# Refining a minibinder for the RNA polymerase sigma-70 factor of Pedobacter

The target is the RNA polymerase sigma-70 factor from Pedobacter.

Target sequence: MIVEHNNDASLLLEMKFGNQQAFETLYNKYKGLLYVHAYRKLKDREQVKDIIHEIFLSLWEKKTTLDIKGELSSYLFKAVRYKIIDTIDRSSTAEQYISHFQSFIENYPSQTDHLVREKILTSIIDKEIANLPTRMREVFELSRKENLTHAEIAERLNISEQSVRSHVKNALRILRVRLSTYLPLLLFLFNK

Starting binder sequence: SKLYIQIYIYLLPHLKYIAKEIEEVKEEGGDDYSEEVLKALYKQYEIVKSLIKVFYKLIKESLQ

Predicted complex (target, then binder):
Amino acid sequence: MIVEHNNDASLLLEMKFGNQQAFETLYNKYKGLLYVHAYRKLKDREQVKDIIHEIFLSLWEKKTTLDIKGELSSYLFKAVRYKIIDTIDRSSTAEQYISHFQSFIENYPSQTDHLVREKILTSIIDKEIANLPTRMREVFELSRKENLTHAEIAERLNISEQSVRSHVKNALRILRVRLSTYLPLLLFLFNK
Amino acid sequence: SKLYIQIYIYLLPHLKYIAKEIEEVKEEGGDDYSEEVLKALYKQYEIVKSLIKVFYKLIKESLQ
């Protein structure tokens, strides 16, 4: 069994025509090198294995249409780098949602209490209002809490009434999409 | 696994709803505030997209 370092292009061509052995040869040639590279960044064996398998599965699926310019090694290391970044971004985003879900469960008594449910809802709403863009948040809070007209808000903040209307409209738009992301969790907690 | 399926089924149309809101902001035209609104909506779009992938994976694993 011979592995040729300078035969990547030849192996890619054979793989393009469906040669599974050529694919396995490329996989075995690169899997260890890619593993070490990815492990240095992620420190998680299972995530690294998944990334490597995804990259090679994608290579096989795209074999007929993929046009690799330059060396295959450069393509593979670049693909690993992008997949690491994507994995980190996805994990952080999903971790935030799951952490909020776990926080609801940990703060939720075994019996549903009306007062506890109100506090949880208020906390979520207040947090999302605090995360609005600064001017939009200011306008929204004046409109909601101080019962000011749009004209009064416009005067206080030195902006046009049209800008006040736009800020209120867009604050509600943002809050609606953010709070709706929590909706399945809320339905689950309150419909036990 | 019933919970994972229920969340997955909800998130699919929710992603489409966010995409519709993004398009509406683009159609309303650019001003000082449109960029901040779009940033917030795109961020939420990516969060929901990532959640869909996570719950799809969780459902798939629960069926094995």
């Amino acid at each position: 069994m011979i592995v040729e370092h300078n035969n990547d292009a030849s192996l890619l061509l054979e793989m393009k025509f469906g040669n599974q052995q050529a694919f396995e040869t490329l996989y075995n040639k690169y899997k260890g090198l890619l593993y070490v590279h990815a492990y240095r960044k992620l420190k998680d064996r299972e995530q690294v294995k998944d990334i490597i398998h995804e990259i090679f599965l994608s290579l096989w699926e795209k074999k007929t249409t993929l046009d690799i310019k330059g060396e295959l090694s450069s393509y593979l290391f670049k693909a690993v780098r992008y997949k690491i970044i994507d994995t980190i971004d996805r994990s952080s985003t999903a971790e935030q949602y799951i952490s909020h879900f776990q926080s609801f469960i940990e703060n939720y008594p075994s019996q549903t209490d009306h007062l506890v449910r109100e506090k949880i809802l208020t906390s979520i709403i207040d947090k999302e209002i605090a995360n609005l863009p600064t001017r939009m948040r200011e306008v929204f809070e004046l409109s909601r809490k101080e019962n000011l007209t749009h004209a009064e808000i416009a005067e206080r903040l030195n902006i046009s009434e049209q800008s006040v209307r736009s800020h209120v409209k867009n604050a509600l738009r943002i809050l609606r999409v953010r709070l709706s992301t929590y909706l399945p969790l809320l339905l689950f907690l309150f419909n036990k | 696994s019933k919970l994972y399926i229920q969340i997955y089924i909800y998130l699919l149309p929710h992603l489409k709803y966010i995409a519709k809101e993004i398009e509406e902001v683009k159609e309303e035209g650019g001003d000082d505030y449109s960029e901040e609104v779009l940033k917030a909506l795109y961020k939420q779009y990516e969060i929901v997209k990532s959640l869909i992938k996570v719950f799809y994976k969780l459902i798939k694993e629960s069926l094995q």

Nothing here is measured in a laboratory: the structures are computed, and each mutation's effect is called from how well a structure prediction model rates the resulting interface.

Round 1. The first mutation is p.Gln44Glu, in the binder's second helix. It is predicted to be severely harmful, so the starting design remains the current lead. In that lead, Gln44 packs against the target's Val177 and Arg178 and hydrogen-bonds to its Thr181. With glutamate, the model no longer settles on a confident binding arrangement. The two side chains are nearly the same size, so the added negative charge is the likelier problem, although the nearby Arg178 might have been expected to welcome it.

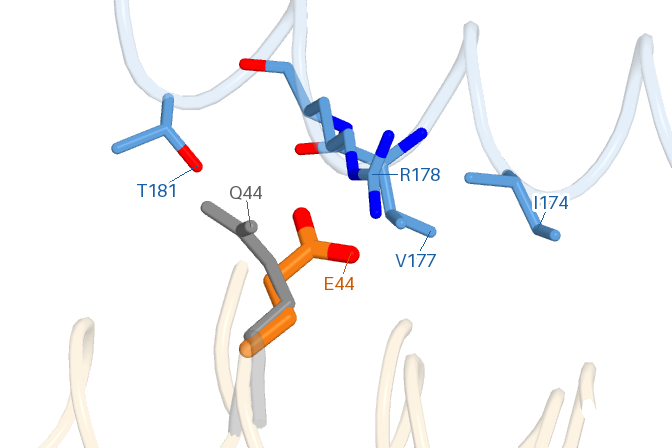
Close-up of p.Gln44Glu, with the old side chain in gray, the new one in orange and target residues Ile174, Val177, Arg178 and Thr181 in blue. The close-ups each come from a single predicted structure, whose polar contacts are dashed; the description keeps to bonds found in a majority of the models.

Round 2. Three mutations arrive together: p.His14Phe and p.Glu28Ser in the first helix, and p.Leu51Phe in the second. The combination is predicted to be severely harmful, and the current lead stays. Before the change, His14 hydrogen-bonds to Thr181 and to the backbone of Val177, Glu28 forms salt bridges with Lys169 and Arg173, and Leu51 packs on Tyr97. Phenylalanine cannot replace histidine's side-chain hydrogen bonds, and serine has no charge to offer the two basic residues. Either loss may contribute, but the round cannot separate them.

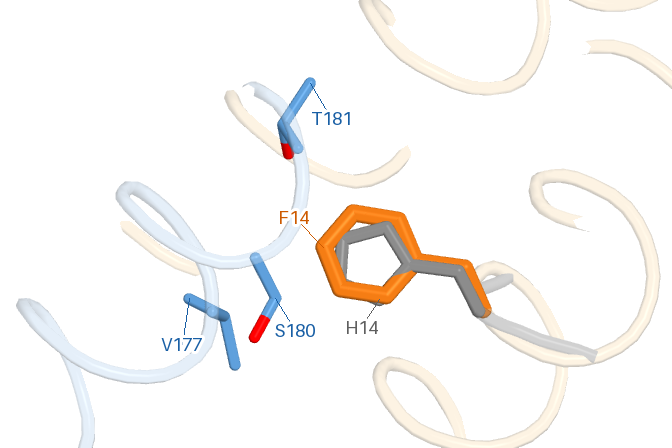
Close-up of p.His14Phe beside target residues Val177, Ser180 and Thr181.

Round 3. Here the mutation is p.Glu21Asp, in the middle of the first helix. It is predicted to be severely harmful, and the lead is unchanged. Glu21 makes a salt bridge with the target's Arg173. Aspartate carries the same negative charge on a shorter side chain, yet the confident interface disappears. Charge alone therefore seems insufficient here; reach probably matters too.

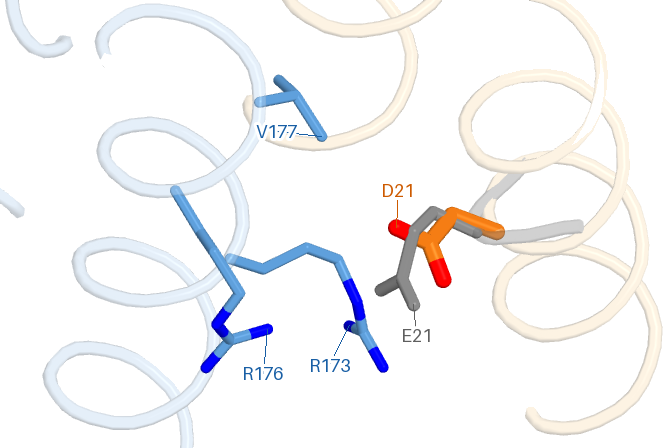
Close-up of p.Glu21Asp beside target residues Arg173, Arg176 and Val177.

Round 4. The same position is tried with the opposite charge, p.Glu21Lys. This too is predicted to be severely harmful, and the current lead holds. Lysine is long enough to reach across, but it is positive, and it would face Arg173 where glutamate made a salt bridge. Repulsion between like charges is a reasonable explanation for the lost binding arrangement.

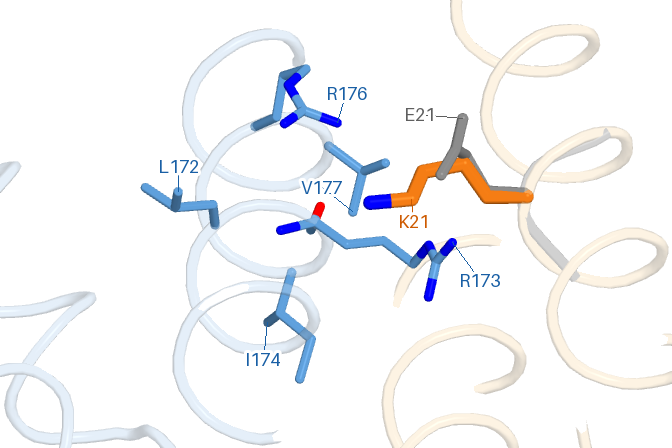
Close-up of p.Glu21Lys beside target residues Leu172, Arg173, Ile174, Arg176 and Val177.

Round 5. Now p.Glu21His is combined with p.Ser50Gln and p.Phe55Tyr, both in the second helix. The trio is predicted to be severely harmful and is not carried forward. In the lead, Ser50 only grazes the target's Arg90 and Phe55 has no lasting contact, whereas Glu21 holds its salt bridge with Arg173. Histidine lacks glutamate's negative charge, which makes it a plausible culprit, but the three mutations are not tested apart.

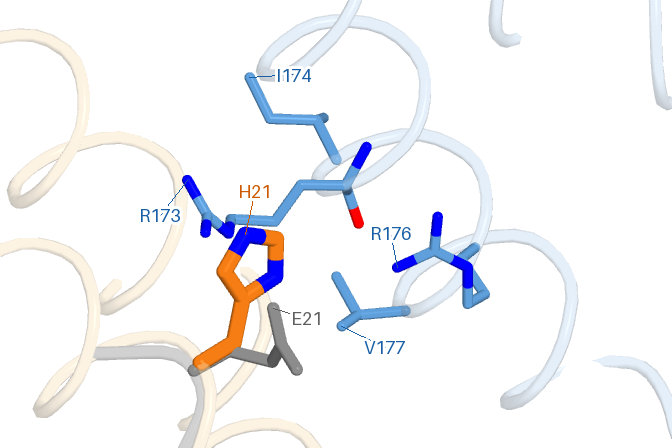
Close-up of p.Glu21His beside target residues Arg173, Ile174, Arg176 and Val177.

Round 6. Position 44 returns with p.Gln44Asn. It is predicted to be harmless, neither better nor worse to any real degree, so the lead is kept as it is. The binder shifts somewhat on the target, but Asn44 keeps every contact listed for Gln44: packing on Val177 and Arg178, and a hydrogen bond to Thr181. Asparagine is shorter but retains the uncharged amide, which appears to be enough.

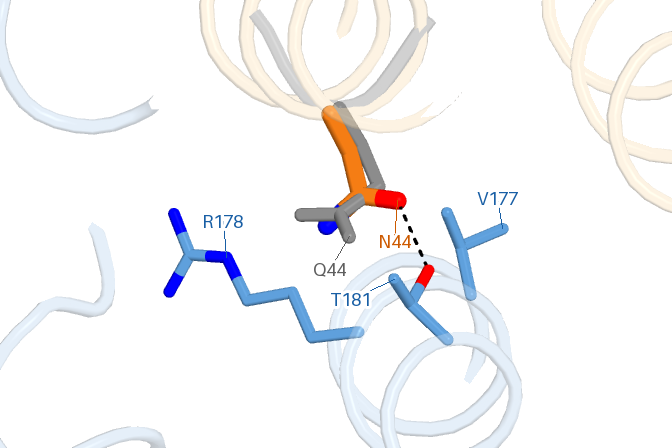
Close-up of p.Gln44Asn beside target residues Val177, Arg178 and Thr181.

Round 7. The mutation p.Asp32Glu falls in the loop joining the binder's two helices. It is predicted to be helpful and becomes part of the current lead. Neither the old aspartate nor the new glutamate has a steady contact with the target, and the negative charge is preserved. The contacts do not explain the gain.

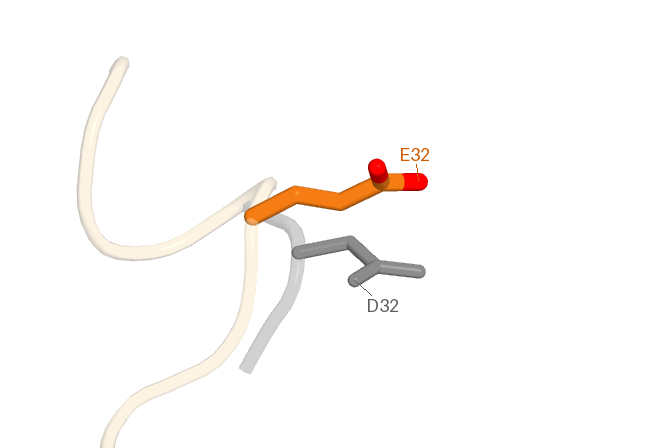
Close-up of p.Asp32Glu in the loop between the binder's helices, with no target residue near enough to be drawn.

Round 8. Three first-helix mutations are made together: p.Leu3Trp, p.Tyr8Val and p.Glu28Tyr. They are predicted to be harmful, though less drastically than the severe failures, and the lead stays put. Trp3 still packs on Phe188 but exchanges Phe101 for Lys192. Position 8 touches nothing before or after. Tyr28 has no steady contact, so the salt bridges from Glu28 to Lys169 and Arg173 are gone. That lost charge pairing may outweigh the small gains made by His14 and Tyr17, but the combination leaves the cause open.

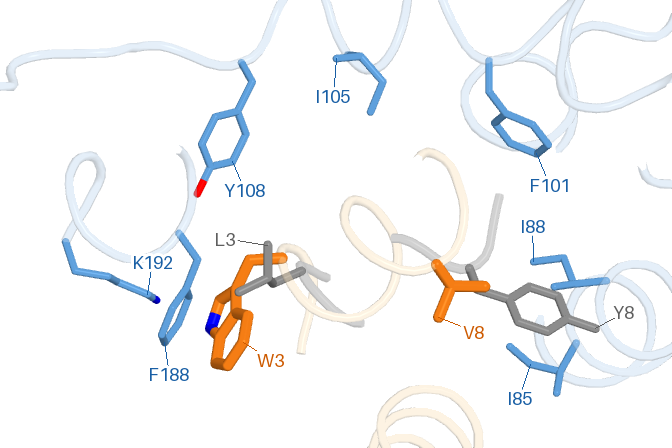
Close-up of p.Leu3Trp and p.Tyr8Val, with target residues including Phe101, Ile105, Phe188 and Lys192.

Round 9. Next come p.Glu28Lys in the first helix and p.Leu51Phe and p.Lys53Ser in the second. Together they are predicted to be severely harmful, and none is kept. Glu28 starts with salt bridges to Lys169 and Arg173, Leu51 packs on Tyr97 and Ile98, and Lys53 has no steady contact. A lysine at 28 would put positive charge near two positive target residues, a likely source of trouble, though Phe51 cannot be cleared.

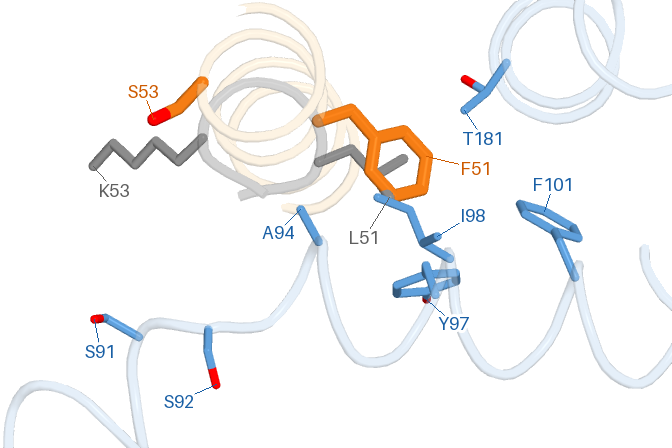
Close-up of p.Leu51Phe and p.Lys53Ser, with target residues including Ala94, Tyr97, Ile98 and Phe101.

Round 10. The mutation p.Tyr33Asp sits at the start of the second helix. It is predicted to be helpful and joins p.Asp32Glu in the current lead. Tyr33 packs on the target's His167. Asp33 instead hydrogen-bonds to His167 and Asn170 and packs on Met136 and Asn170. The binder shifts, and its neighbors join in: Asp31 hydrogen-bonds to Asn170, and Glu32 to His167. A small acidic side chain seems to suit this polar patch better than a bulky aromatic one.

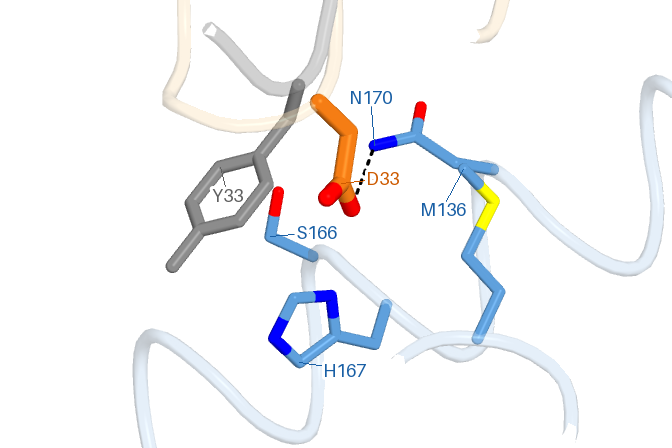
Close-up of p.Tyr33Asp beside target residues Met136, Ser166, His167 and Asn170.

Round 11. In the second helix, p.Glu46Arg reverses a charge. It is predicted to be harmless, with no meaningful change, and the lead keeps Glu46. The glutamate packs on the target's Arg90; the arginine does too, and adds a salt bridge with Asp86. Opposite charges explain the new pairing, but by itself it brings no predicted benefit.

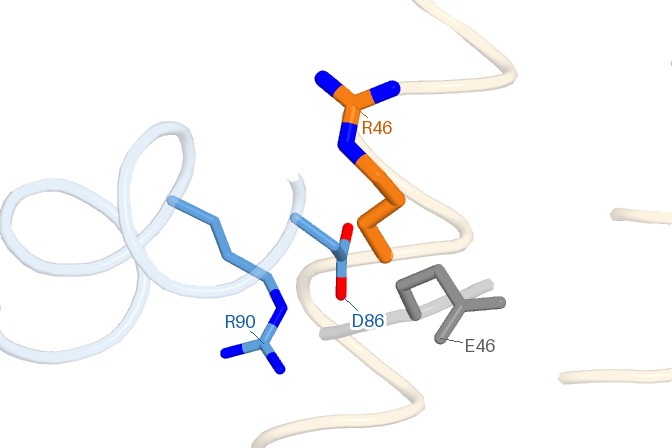
Close-up of p.Glu46Arg beside target residues Asp86 and Arg90.

Round 12. Near the start of the first helix, p.Leu3Tyr is tried alone. It is predicted to be harmless, and the lead retains leucine. Leu3 packs on Ile105 and Phe188; Tyr3 keeps only Phe188, while Phe55 elsewhere on the binder picks up Ile98. Tyrosine's aromatic ring can still pack against Phe188, which may be why the swap is tolerated.

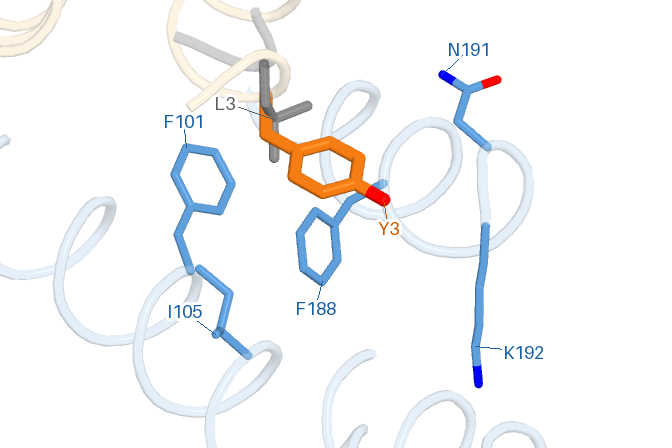
Close-up of p.Leu3Tyr, with target residues including Phe101, Ile105, Phe188 and Lys192.

Round 13. This round joins p.His14Asn in the first helix to p.Glu46Arg and p.Glu61Lys in the second. The set is predicted to be harmless, and the current lead does not change. His14 packs on Ser180 and Thr181 and hydrogen-bonds to Thr181; Asn14 hydrogen-bonds to both residues. In this shifted arrangement Arg46 has no steady contact, and position 61 has none before or after. Asparagine is also polar, which may be why it can stand in for histidine here.

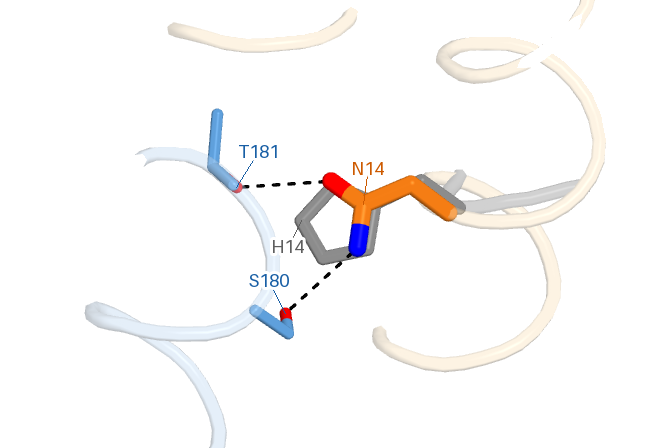
Close-up of p.His14Asn beside target residues Ser180 and Thr181.

Round 14. Now p.Glu46Arg and p.Glu61Lys are paired with p.Ser50Gly, all in the second helix. The trio is predicted to be helpful, and all three enter the current lead. Arg46 forms a salt bridge with Asp86 and hydrogen-bonds to its backbone. Position 50 only brushes the target either way, and Lys61 touches nothing. The binder shifts, and its first helix gains contacts: Leu3 with Leu189, Ile7 with Leu185 and Tyr10 with Phe188. Since p.Glu46Arg alone is neutral, the benefit belongs to the combination, not to any one member.

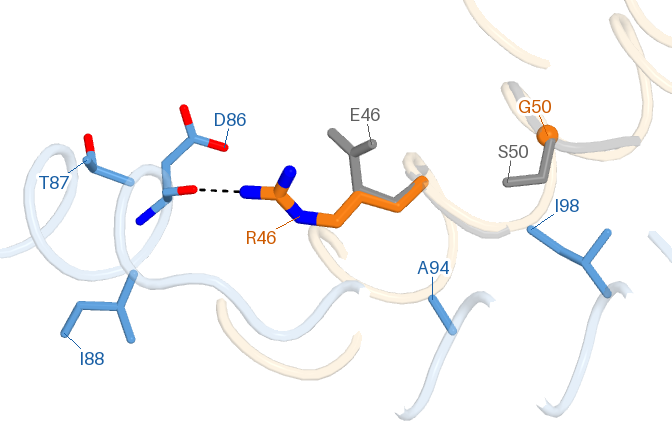
Close-up of p.Glu46Arg and p.Ser50Gly, with target residues including Asp86, Ala94 and Ile98.

Round 15. The loop position is revisited with p.Glu32Tyr. It is predicted to be harmful, and the lead keeps Glu32. That glutamate hydrogen-bonds to His167 and packs on it; Tyr32 packs on Ser163 instead. Phe55 gains Phe101, but Glu21 loses its salt bridge with Arg176 and Asp33 loses its packing on Asn170. Removing an acidic side chain from beside His167 is a plausible cause.

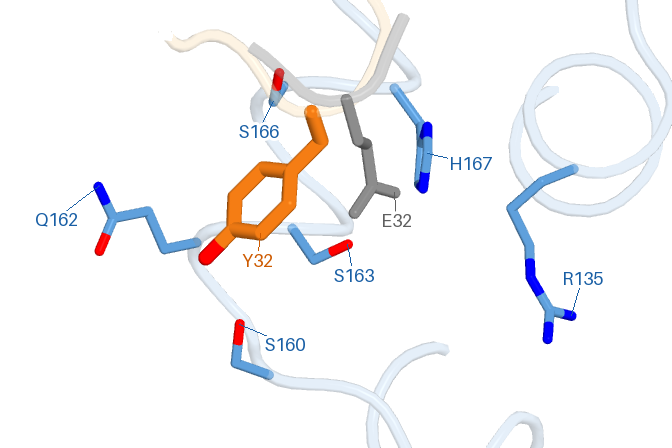
Close-up of p.Glu32Tyr, with target residues including Arg135, Ser163, Ser166 and His167.

The best design overall is the lead from round 14, carrying p.Asp32Glu, p.Tyr33Asp, p.Glu46Arg, p.Ser50Gly and p.Glu61Lys. It is predicted to be far better than the starting design, with a confident modelled interface.

Final binder sequence: SKLYIQIYIYLLPHLKYIAKEIEEVKEEGGDEDSEEVLKALYKQYRIVKGLIKVFYKLIKKSLQ

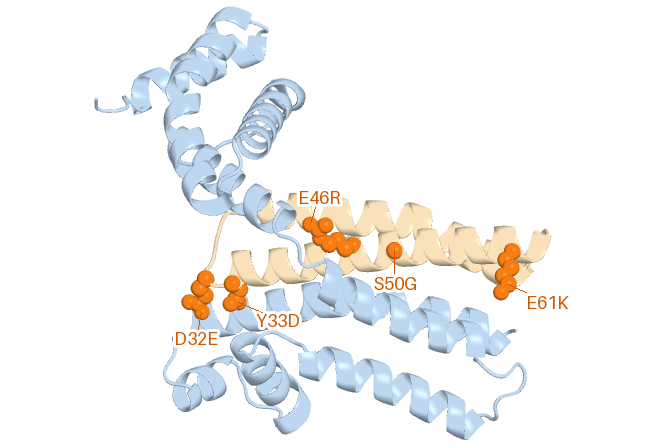
The whole final complex, with the target in pale blue, the binder in pale orange and the side chains that differ from the start as orange spheres.

What does this target want from a binder? The predictions favor long acidic side chains on the first helix, facing the target's basic Lys169, Arg173 and Arg176. Position 21 should stay glutamate: aspartate and lysine each fail alone. Glutamate also looks best at 28, though its replacements are tested only in combinations. In the loop and at the start of the second helix, Glu32 and Asp33 suit the polar patch around His167 and Asn170, where tyrosine is the weaker choice at both positions.

Position 44 needs an uncharged amide, glutamine or asparagine, to meet Val177, Arg178 and Thr181. Position 14 should probably stay polar, since asparagine is tolerated within a neutral set and phenylalanine appears only in a failed one. Position 3 packs on Phe188 and accepts leucine or tyrosine; tryptophan remains doubtful. Leucine is the safer choice at 51, although phenylalanine there is never tested alone. Arginine at 46 can pair with Asp86, but it helps only alongside other changes. Above all, avoid placing positive charge opposite the target's arginines, and avoid shortening or neutralizing Glu21.